User: The target is a polymerase nucleotidyl transferase domain-containing protein from Nitrospirota.

Its sequence is: MEVKKTIDIQKLIKICRRHKINFLAIFGSYARGDYSEKSDLDLLIRFSEEVDDEITLLDFVGIEQELSEELQVKVDLLTEDSISPYIKKYIMDDLKVIYNEG

The starting design, an 80-residue minibinder, is: QQQEQQQQLQAEEEAEEAALRAFFERQIRVVKELRARYRGEEGGAAILRRLQRYEERLRRRLRKDLRFLRRVNRRARRRA

A model of the two together, with the target as the first chain:
């Protein structure tokens, strides 16, 4: 009888590495620990330089939805360019880095 | 002087919120243009559903960011 859903971090890492993501961090309610079952999993990523210029919007949307399906949670996938500059410093205060290989 | 400072602060906050909305409106416009390219395409229905979900996610992110920004600004005013 599980009261609070936890994220399969190893599966998250495996999927992200397959897509050549070399920086991965969690932020928002999951980083703070105050999430509910309805909360989005907020992720900040960076693609390796090798693939960054080739990733299309359709590719990006596909990765977000793959993560959502595999982790059984709504994933909100962001890069630095998709963070509003008006809240970026506040997001960085909550950031929990999972890995940084870049 | 104090009234002038408060008017200036409120104008800055309103400009900030407007800029945040514009940031997301540009992204949503790109998504809508891409959806238009796939409308009527054979096999495009799955792509359109993905893009529609993504547009909804952008709108949800905008609402969350606005709510957060307003909360931060209110707290700063109360402490000042």
């Amino acid at each position: 009888m599980e009261v609070k859903k936890t994220i399969d971090i190893q599966k998250l890492i495996k999927i992200c590495r397959r897509h050549k993501i070399n920086f991965l961090a969690i932020f928002g309610s999951y980083a703070r620990g105050d999430y509910s079952e309805k909360s989005d999993l907020d992720l900040l990523i960076r693609f390796s330089e090798e693939v960054d210029d080739e990733i299309t919007l359709l590719d990006f949307v596909g990765i977000e939805q793959e993560l959502s399906e595999e982790l059984q949670v709504k994933v909100d996938l962001l890069t630095e360019d998709s963070i509003s500059p008006y809240i970026k410093k506040y997001i960085m205060d909550d950031l929990k880095v999972i890995y940084n290989e870049g | 002087q104090q009234q002038e400072q408060q008017q200036q602060l409120q104008a800055e906050e309103e400009a900030e919120e407007a800029a945040l909305r514009a940031f997301f409106e540009r992204q949503i416009r790109v998504v809508k243009e891409l959806r238009a390219r796939y409308r009527g395409e054979e096999g495009g229905a799955a792509i359109l559903r993905r893009l529609q979900r993504y547009e909804e996610r952008l709108r949800r992110r905008l609402r969350k960011d606005l709510r957060f920004l307003r909360r931060v600004n209110r707290r700063a005013r109360r402490r000042a």

What does the site look like?

Reply: All structures and binding effects discussed here are computed, and none is measured. The site has a hydrophobic helical patch (Leu57, Leu58, Phe60, Val61), an acidic cluster (Asp40, Asp42, Asp76), and a stretch of loop and helix from Ser82 to Ile91. The binder's second helix spans all three, placing Tyr54 on the patch, Arg57, Arg60, Arg61 and Lys64 by the acids, and Phe68 and Val72 against target Tyr90. Its first helix meets the patch and the loop.

User: What happens with R50L+V72I?

Reply: The design scores below the start, which remains the incumbent, the best design so far. Binder Arg50 makes a backbone hydrogen bond with target Gln65; leucine loses it while touching target Val61 and Gln65. Binder Ile72 meets target Tyr90 as valine does, so the lost bond is the more visible suspect.

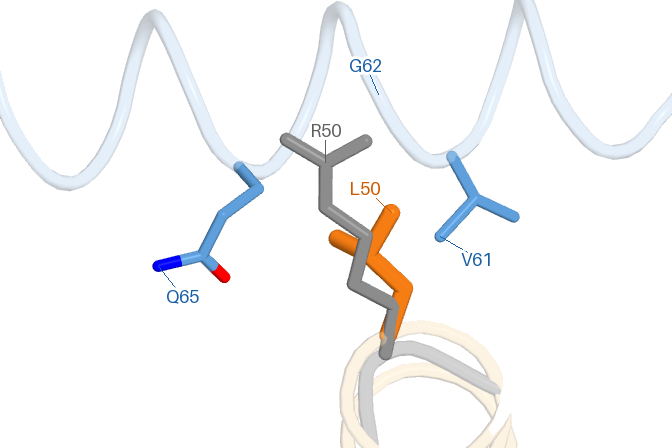
R50L beside target Val61, Gly62 and Gln65, with the old side chain gray, the new one orange and target residues blue. The close-ups each come from a single predicted structure, whose polar contacts are dashed; the text counts only contacts that most of the models share.

User: And F23H+Y54S?

Reply: It comes out far behind in the prediction. Binder Tyr54 covers target Leu57, Phe60, Val61 and Glu64, whereas serine reaches only Val61, probably leaving hydrophobic surface bare. Binder His23 hydrogen-bonds to the backbone of target Ser82 but gives up phenylalanine's contacts with Ile83 and Pro85. Hydrogen bonds to target Gln65 and Leu77 also disappear.

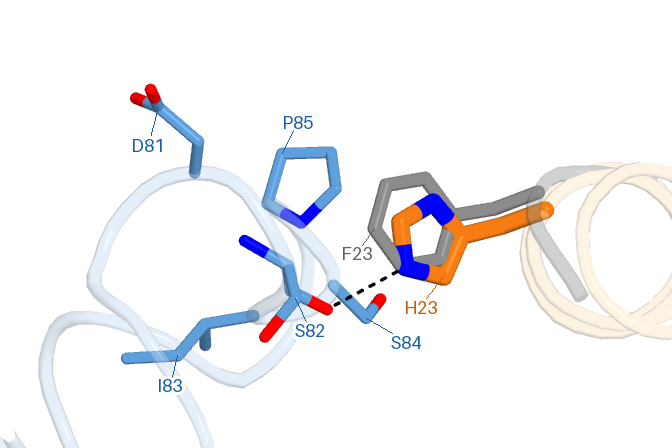
F23H with target Asp81 through Pro85.

User: What about F23M+Y54W, at the same positions?

Reply: This pair scores far below the incumbent. The binder cannot be placed reliably, so there are no new contacts to read. Tryptophan may be too bulky for tyrosine's place on the hydrophobic patch, but its effect cannot be separated from methionine's.

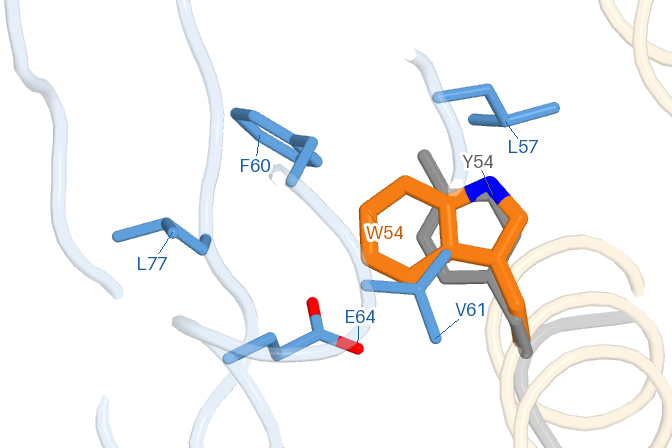
Y54W laid onto the earlier design's pose, with target Leu57, Phe60, Val61 and Glu64.

User: How does V31L+Y38A+R53M+F68I fare?

Reply: It is predicted to diminish binding greatly. Alanine removes binder Tyr38's contact with target Leu58, and binder Leu34 loses that partner too, suggesting poorer coverage of the patch. Binder Met53 settles against target Gln65, while binder Arg50's hydrogen bond there goes. Binder Leu31 only grazes target Leu57, as valine does, and Ile68 keeps phenylalanine's partners.

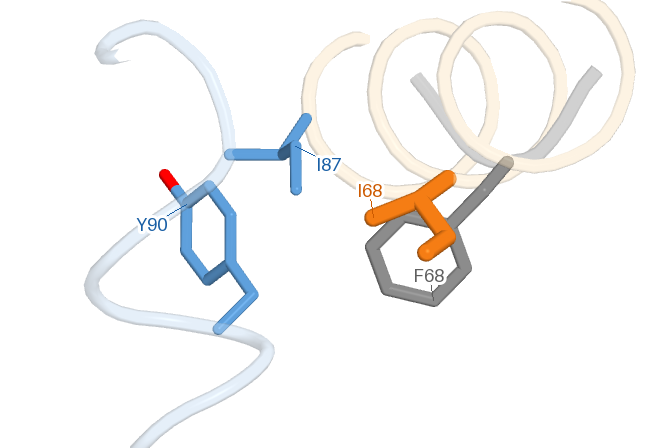
F68I next to target Ile87 and Tyr90.

User: What does A19I+R50Q+L51F+R61I do?

Reply: The design falls far behind in the prediction, with no dependable bound arrangement. In the incumbent, binder Arg61 lies against target Phe27 and forms salt bridges with Asp42 and Asp76, which isoleucine cannot supply. That is a plausible cause, though the other mutations alter residues facing target Tyr86, Gln65 and Leu58.

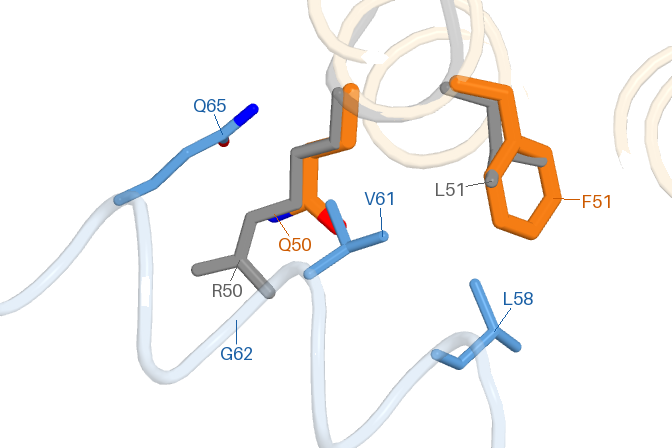
R50Q+L51F laid onto the earlier design's pose, with target Leu58, Val61, Gly62 and Gln65.

User: And L20F+V72N?

Reply: It scores below the incumbent. Binder Phe20 rests against target Ser84 and Tyr86, which leucine only brushes, but Asn72 nearly loses valine's contact with target Tyr90. A polar amide probably suits that ring less well than a hydrocarbon does, although either mutation could be responsible.

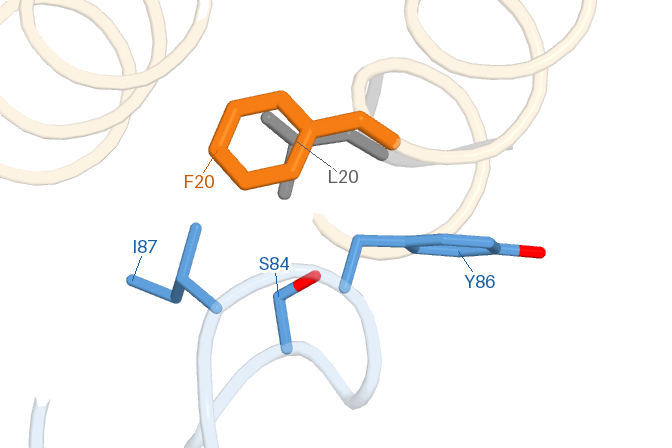
L20F near target Ser84, Tyr86 and Ile87.

User: What comes of R61L+K64R+L69A+V72L?

Reply: Predicted binding is sharply diminished, and the binder's placement becomes uncertain. Binder position 64 keeps its positive charge, but Leu61 cannot pair with the target's aspartates. That seems more serious than the changes at binder Leu69, which hardly reaches the target, or Val72, which stays hydrophobic.

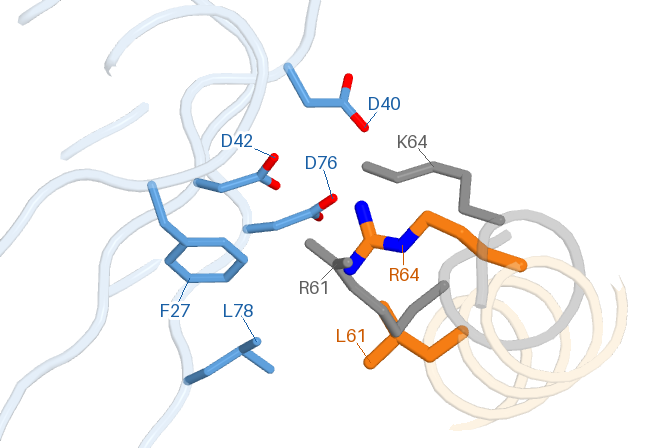
R61L+K64R with target Phe27, Asp40, Asp42 and Asp76.

User: How about E16D+L20Y+F23V+R61K?

Reply: This design also scores far below the incumbent and has no trustworthy modelled complex. Lysine preserves the charge at binder position 61, so arginine's reach and flat, hydrogen-bonding tip may matter as well. However, the other mutations all face the target loop around Ser84 and Tyr86 and could contribute.

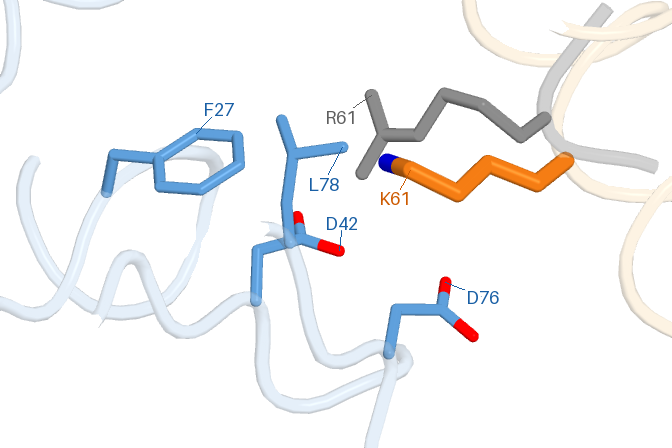
R61K among target Phe27, Asp42, Asp76 and Leu78.

User: What is the result for E16Q+R53S+D65E+L69A?

Reply: It comes out far behind in the prediction. Binder Glu65 keeps aspartate's contact with target Ile87 and adds a hydrogen bond to Ser84. Elsewhere the binder withdraws: Gln16 loosens from target Tyr86, Ser53 and Ala69 lose their predecessors' faint contacts, and Arg50 leaves target Gln65. These losses may together outweigh the new bond.

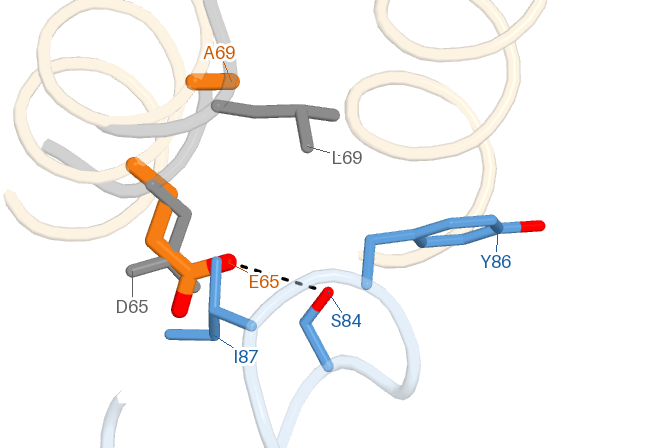
D65E+L69A beside target Ser84, Tyr86 and Ile87.

User: And E16Q+A19E+F23M+V72I?

Reply: This combination is predicted to boost binding, and all four mutations carry forward in the new incumbent. Binder Glu19 keeps alanine's contact with target Tyr86 and adds a hydrogen bond, a natural pairing for a carboxylate and a tyrosine. Binder Met23 touches only target Ser84, less of the loop than phenylalanine covers, while Gln16 and Ile72 on the binder keep their partners. Binder Leu20 and Arg57 also close against target Ser84 and Glu64, respectively. The new bond may help, but no mutation is isolated.

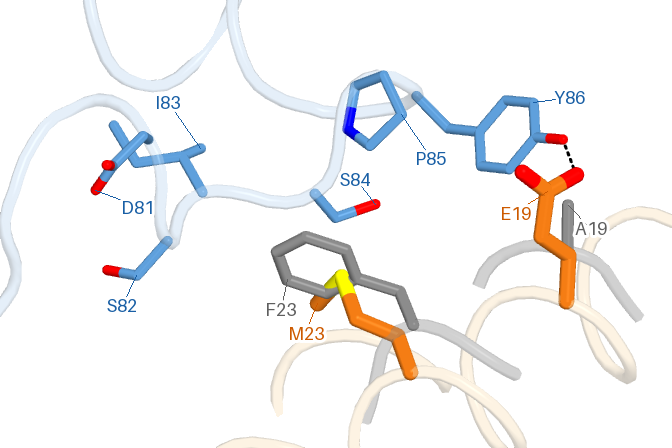
A19E+F23M along target Asp81 through Tyr86.

User: What does L20Q+R35I+Y54H+F68L do?

Reply: It scores about level with the incumbent and is not kept. Binder His54 lets go of target Leu57 but holds Phe60 and Val61 and hydrogen-bonds to Glu64. Binder Gln20 adds a hydrogen bond to target Ser84, binder Leu68 keeps target Ile87 without Tyr90, and binder position 35 stays off the interface. Binder Arg57 loses target Asp76 and shifts its hydrogen bond from the backbone of Leu77 to that of Val75. Gains and losses may cancel.

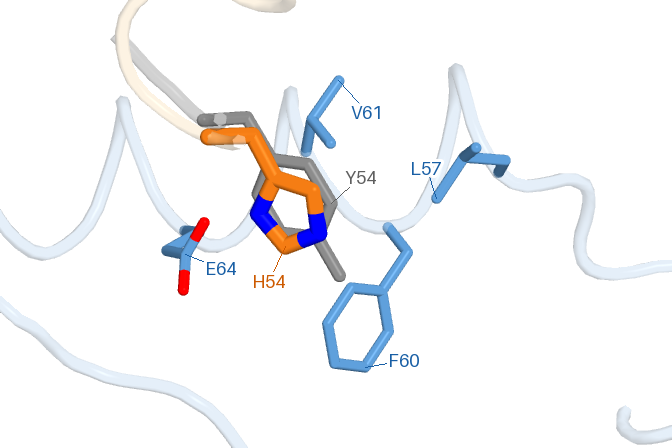
Y54H with target Leu57, Phe60, Val61 and Glu64.

User: How does R61V+K64G fare?

Reply: The pair is predicted to diminish binding severely, leaving no reliable placement. Both original binder residues form salt bridges with the acidic cluster, and neither replacement is charged. Glycine may also loosen the second helix.

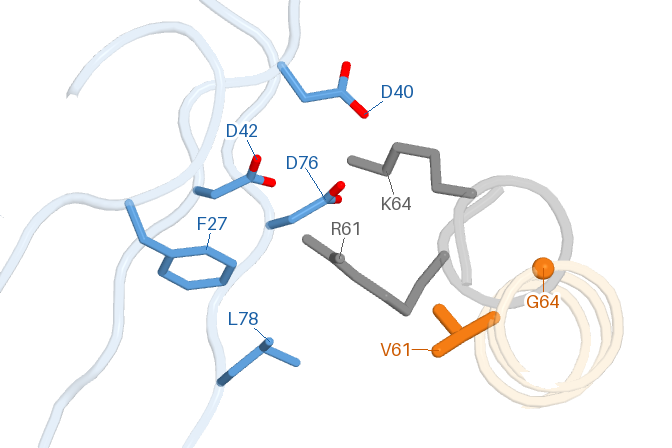
R61V+K64G by target Phe27, Asp40, Asp42 and Asp76.

User: And V31W+R61Q?

Reply: It scores far below the incumbent, again without a settled position on the target. Glutamine can hydrogen-bond but lacks binder Arg61's charge, so polarity alone may not satisfy the aspartates. Tryptophan might also crowd target Leu57, which binder Val31 just skims.

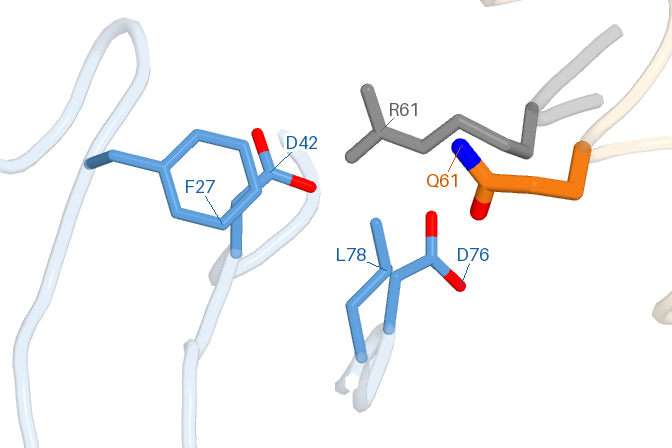
R61Q facing target Phe27, Asp42, Asp76 and Leu78.

User: What about F24H+F68L?

Reply: It comes out ahead in the prediction, so both mutations join the incumbent. Binder Leu68 keeps target Ile87 and trades Tyr90 for Ile91, perhaps fitting those branched side chains better than a ring does. Binder Leu20 gains target Ile87, and binder Met23 gains target Ser82 and Ile83. Binder position 24 has no stable target contact before or after, so any effect is presumably indirect. F68L also appears in the level-scoring design and cannot take sole credit.

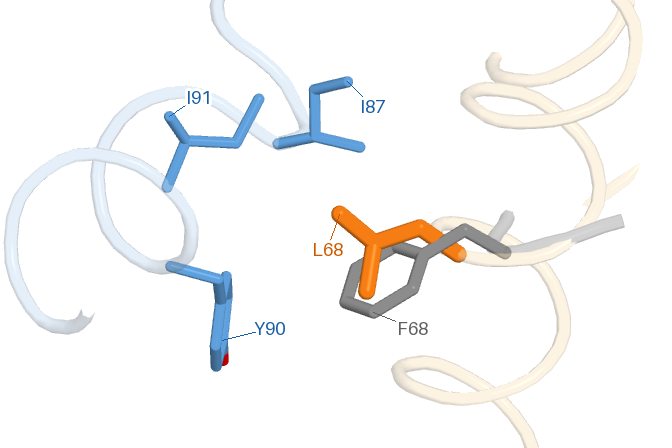
F68L beside target Ile87, Tyr90 and Ile91.

User: What happens with E19Q+Y38K+R50K+L51Q?

Reply: Predicted binding is greatly diminished, and the complex is too uncertain to interpret. Binder Tyr38 and Leu51 both contact target Leu58 in the incumbent, and charged or polar replacements probably suit it poorly. The other mutations may disturb contacts with target Tyr86, Val61 and Gln65.

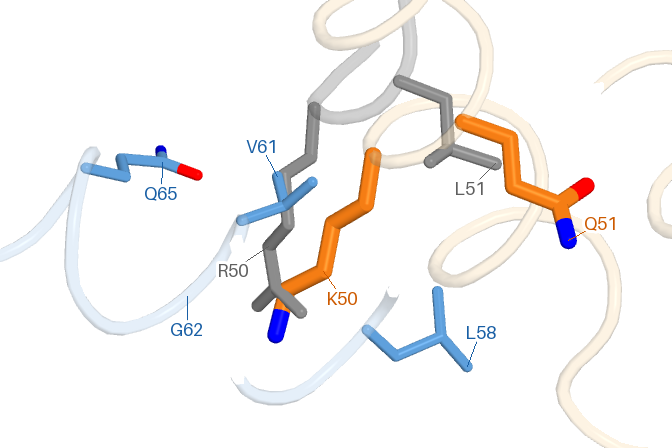
R50K+L51Q near target Leu58, Val61, Gly62 and Gln65.

User: And V30I+Y54W+R61T+I72P?

Reply: This design lands far behind in the prediction, with no credible docking. V30I is a mild change near target Leu57, but threonine removes binder Arg61's charge, tryptophan enlarges the ring on the patch, and proline may distort the helix facing target Ile87 and Tyr90. Any of those could contribute.

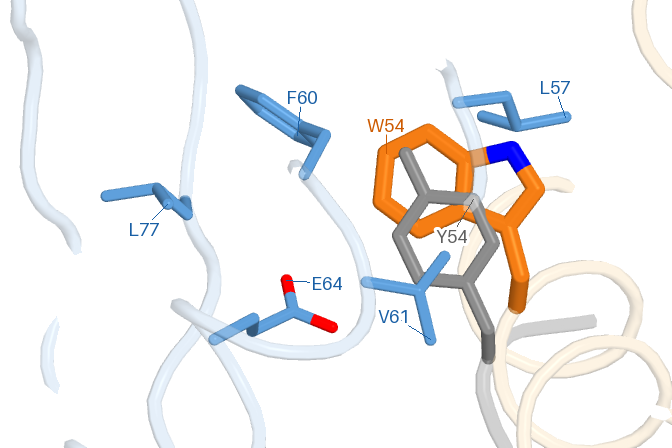
Y54W with target Leu57, Phe60, Val61, Glu64 and Leu77.

User: How does Q16F+R50Y+R60H+I72Y do?

Reply: It scores far below the incumbent. Binder His60 loses arginine's salt bridge to target Asp40, though it also removes a like charge near target Lys74. Binder Phe16 still meets target Tyr86, but the tyrosines keep only target Gln65 and Tyr90, dropping Val61 and Ile87. Binder Leu20 leaves the loop, and binder Arg57 loses its bond to target Leu77. The added rings appear to loosen the overall fit.

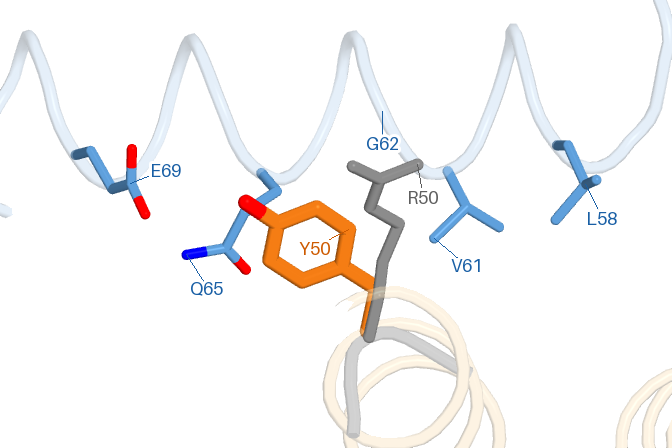
R50Y among target Leu58, Val61, Gln65 and Glu69.

User: Which design is best overall?

Reply: The incumbent, carrying E16Q+A19E+F23M+F24H+F68L+V72I, scores above the start and has a confidently predicted interface.

Its sequence is: QQQEQQQQLQAEEEAQEAELRAMHERQIRVVKELRARYRGEEGGAAILRRLQRYEERLRRRLRKDLRLLRRINRRARRRA

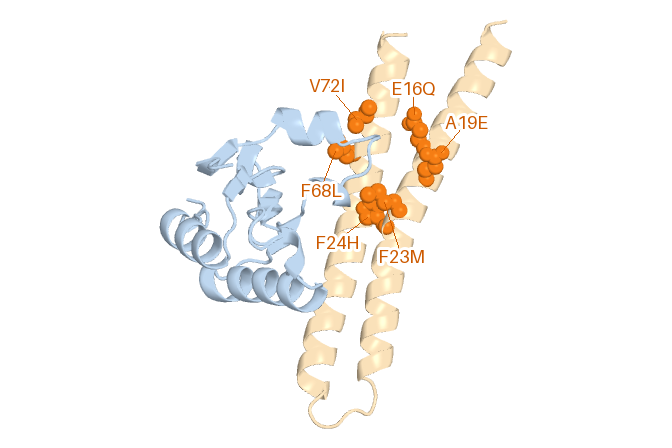
The final complex, with the target pale blue, the binder pale orange and side chains that differ from the start as orange spheres.

User: What does this target want from a binder?

Reply: The predictions favor positive side chains facing the acidic cluster: binder Arg57, Arg60, Lys64 and especially Arg61. Every design replacing Arg61, even with lysine, scores far lower, although each carries other mutations too.

At the target's hydrophobic patch, they favor keeping binder Leu34, Tyr38, Leu51 and a moderate ring at 54, with Arg50 at the edge. Histidine at 54 appears tolerable, while designs with serine or tryptophan there fall far behind.

Along target Ser82 to Ile91, they favor a combination of nonaromatic hydrophobic binder residues (Leu20, Met23, Leu68, Leu69, Ile72), with binder Glu19 hydrogen-bonding to target Tyr86. They argue against neutralizing the basic residues, uncovering target Leu58, or putting asparagine, proline or tyrosine at binder position 72.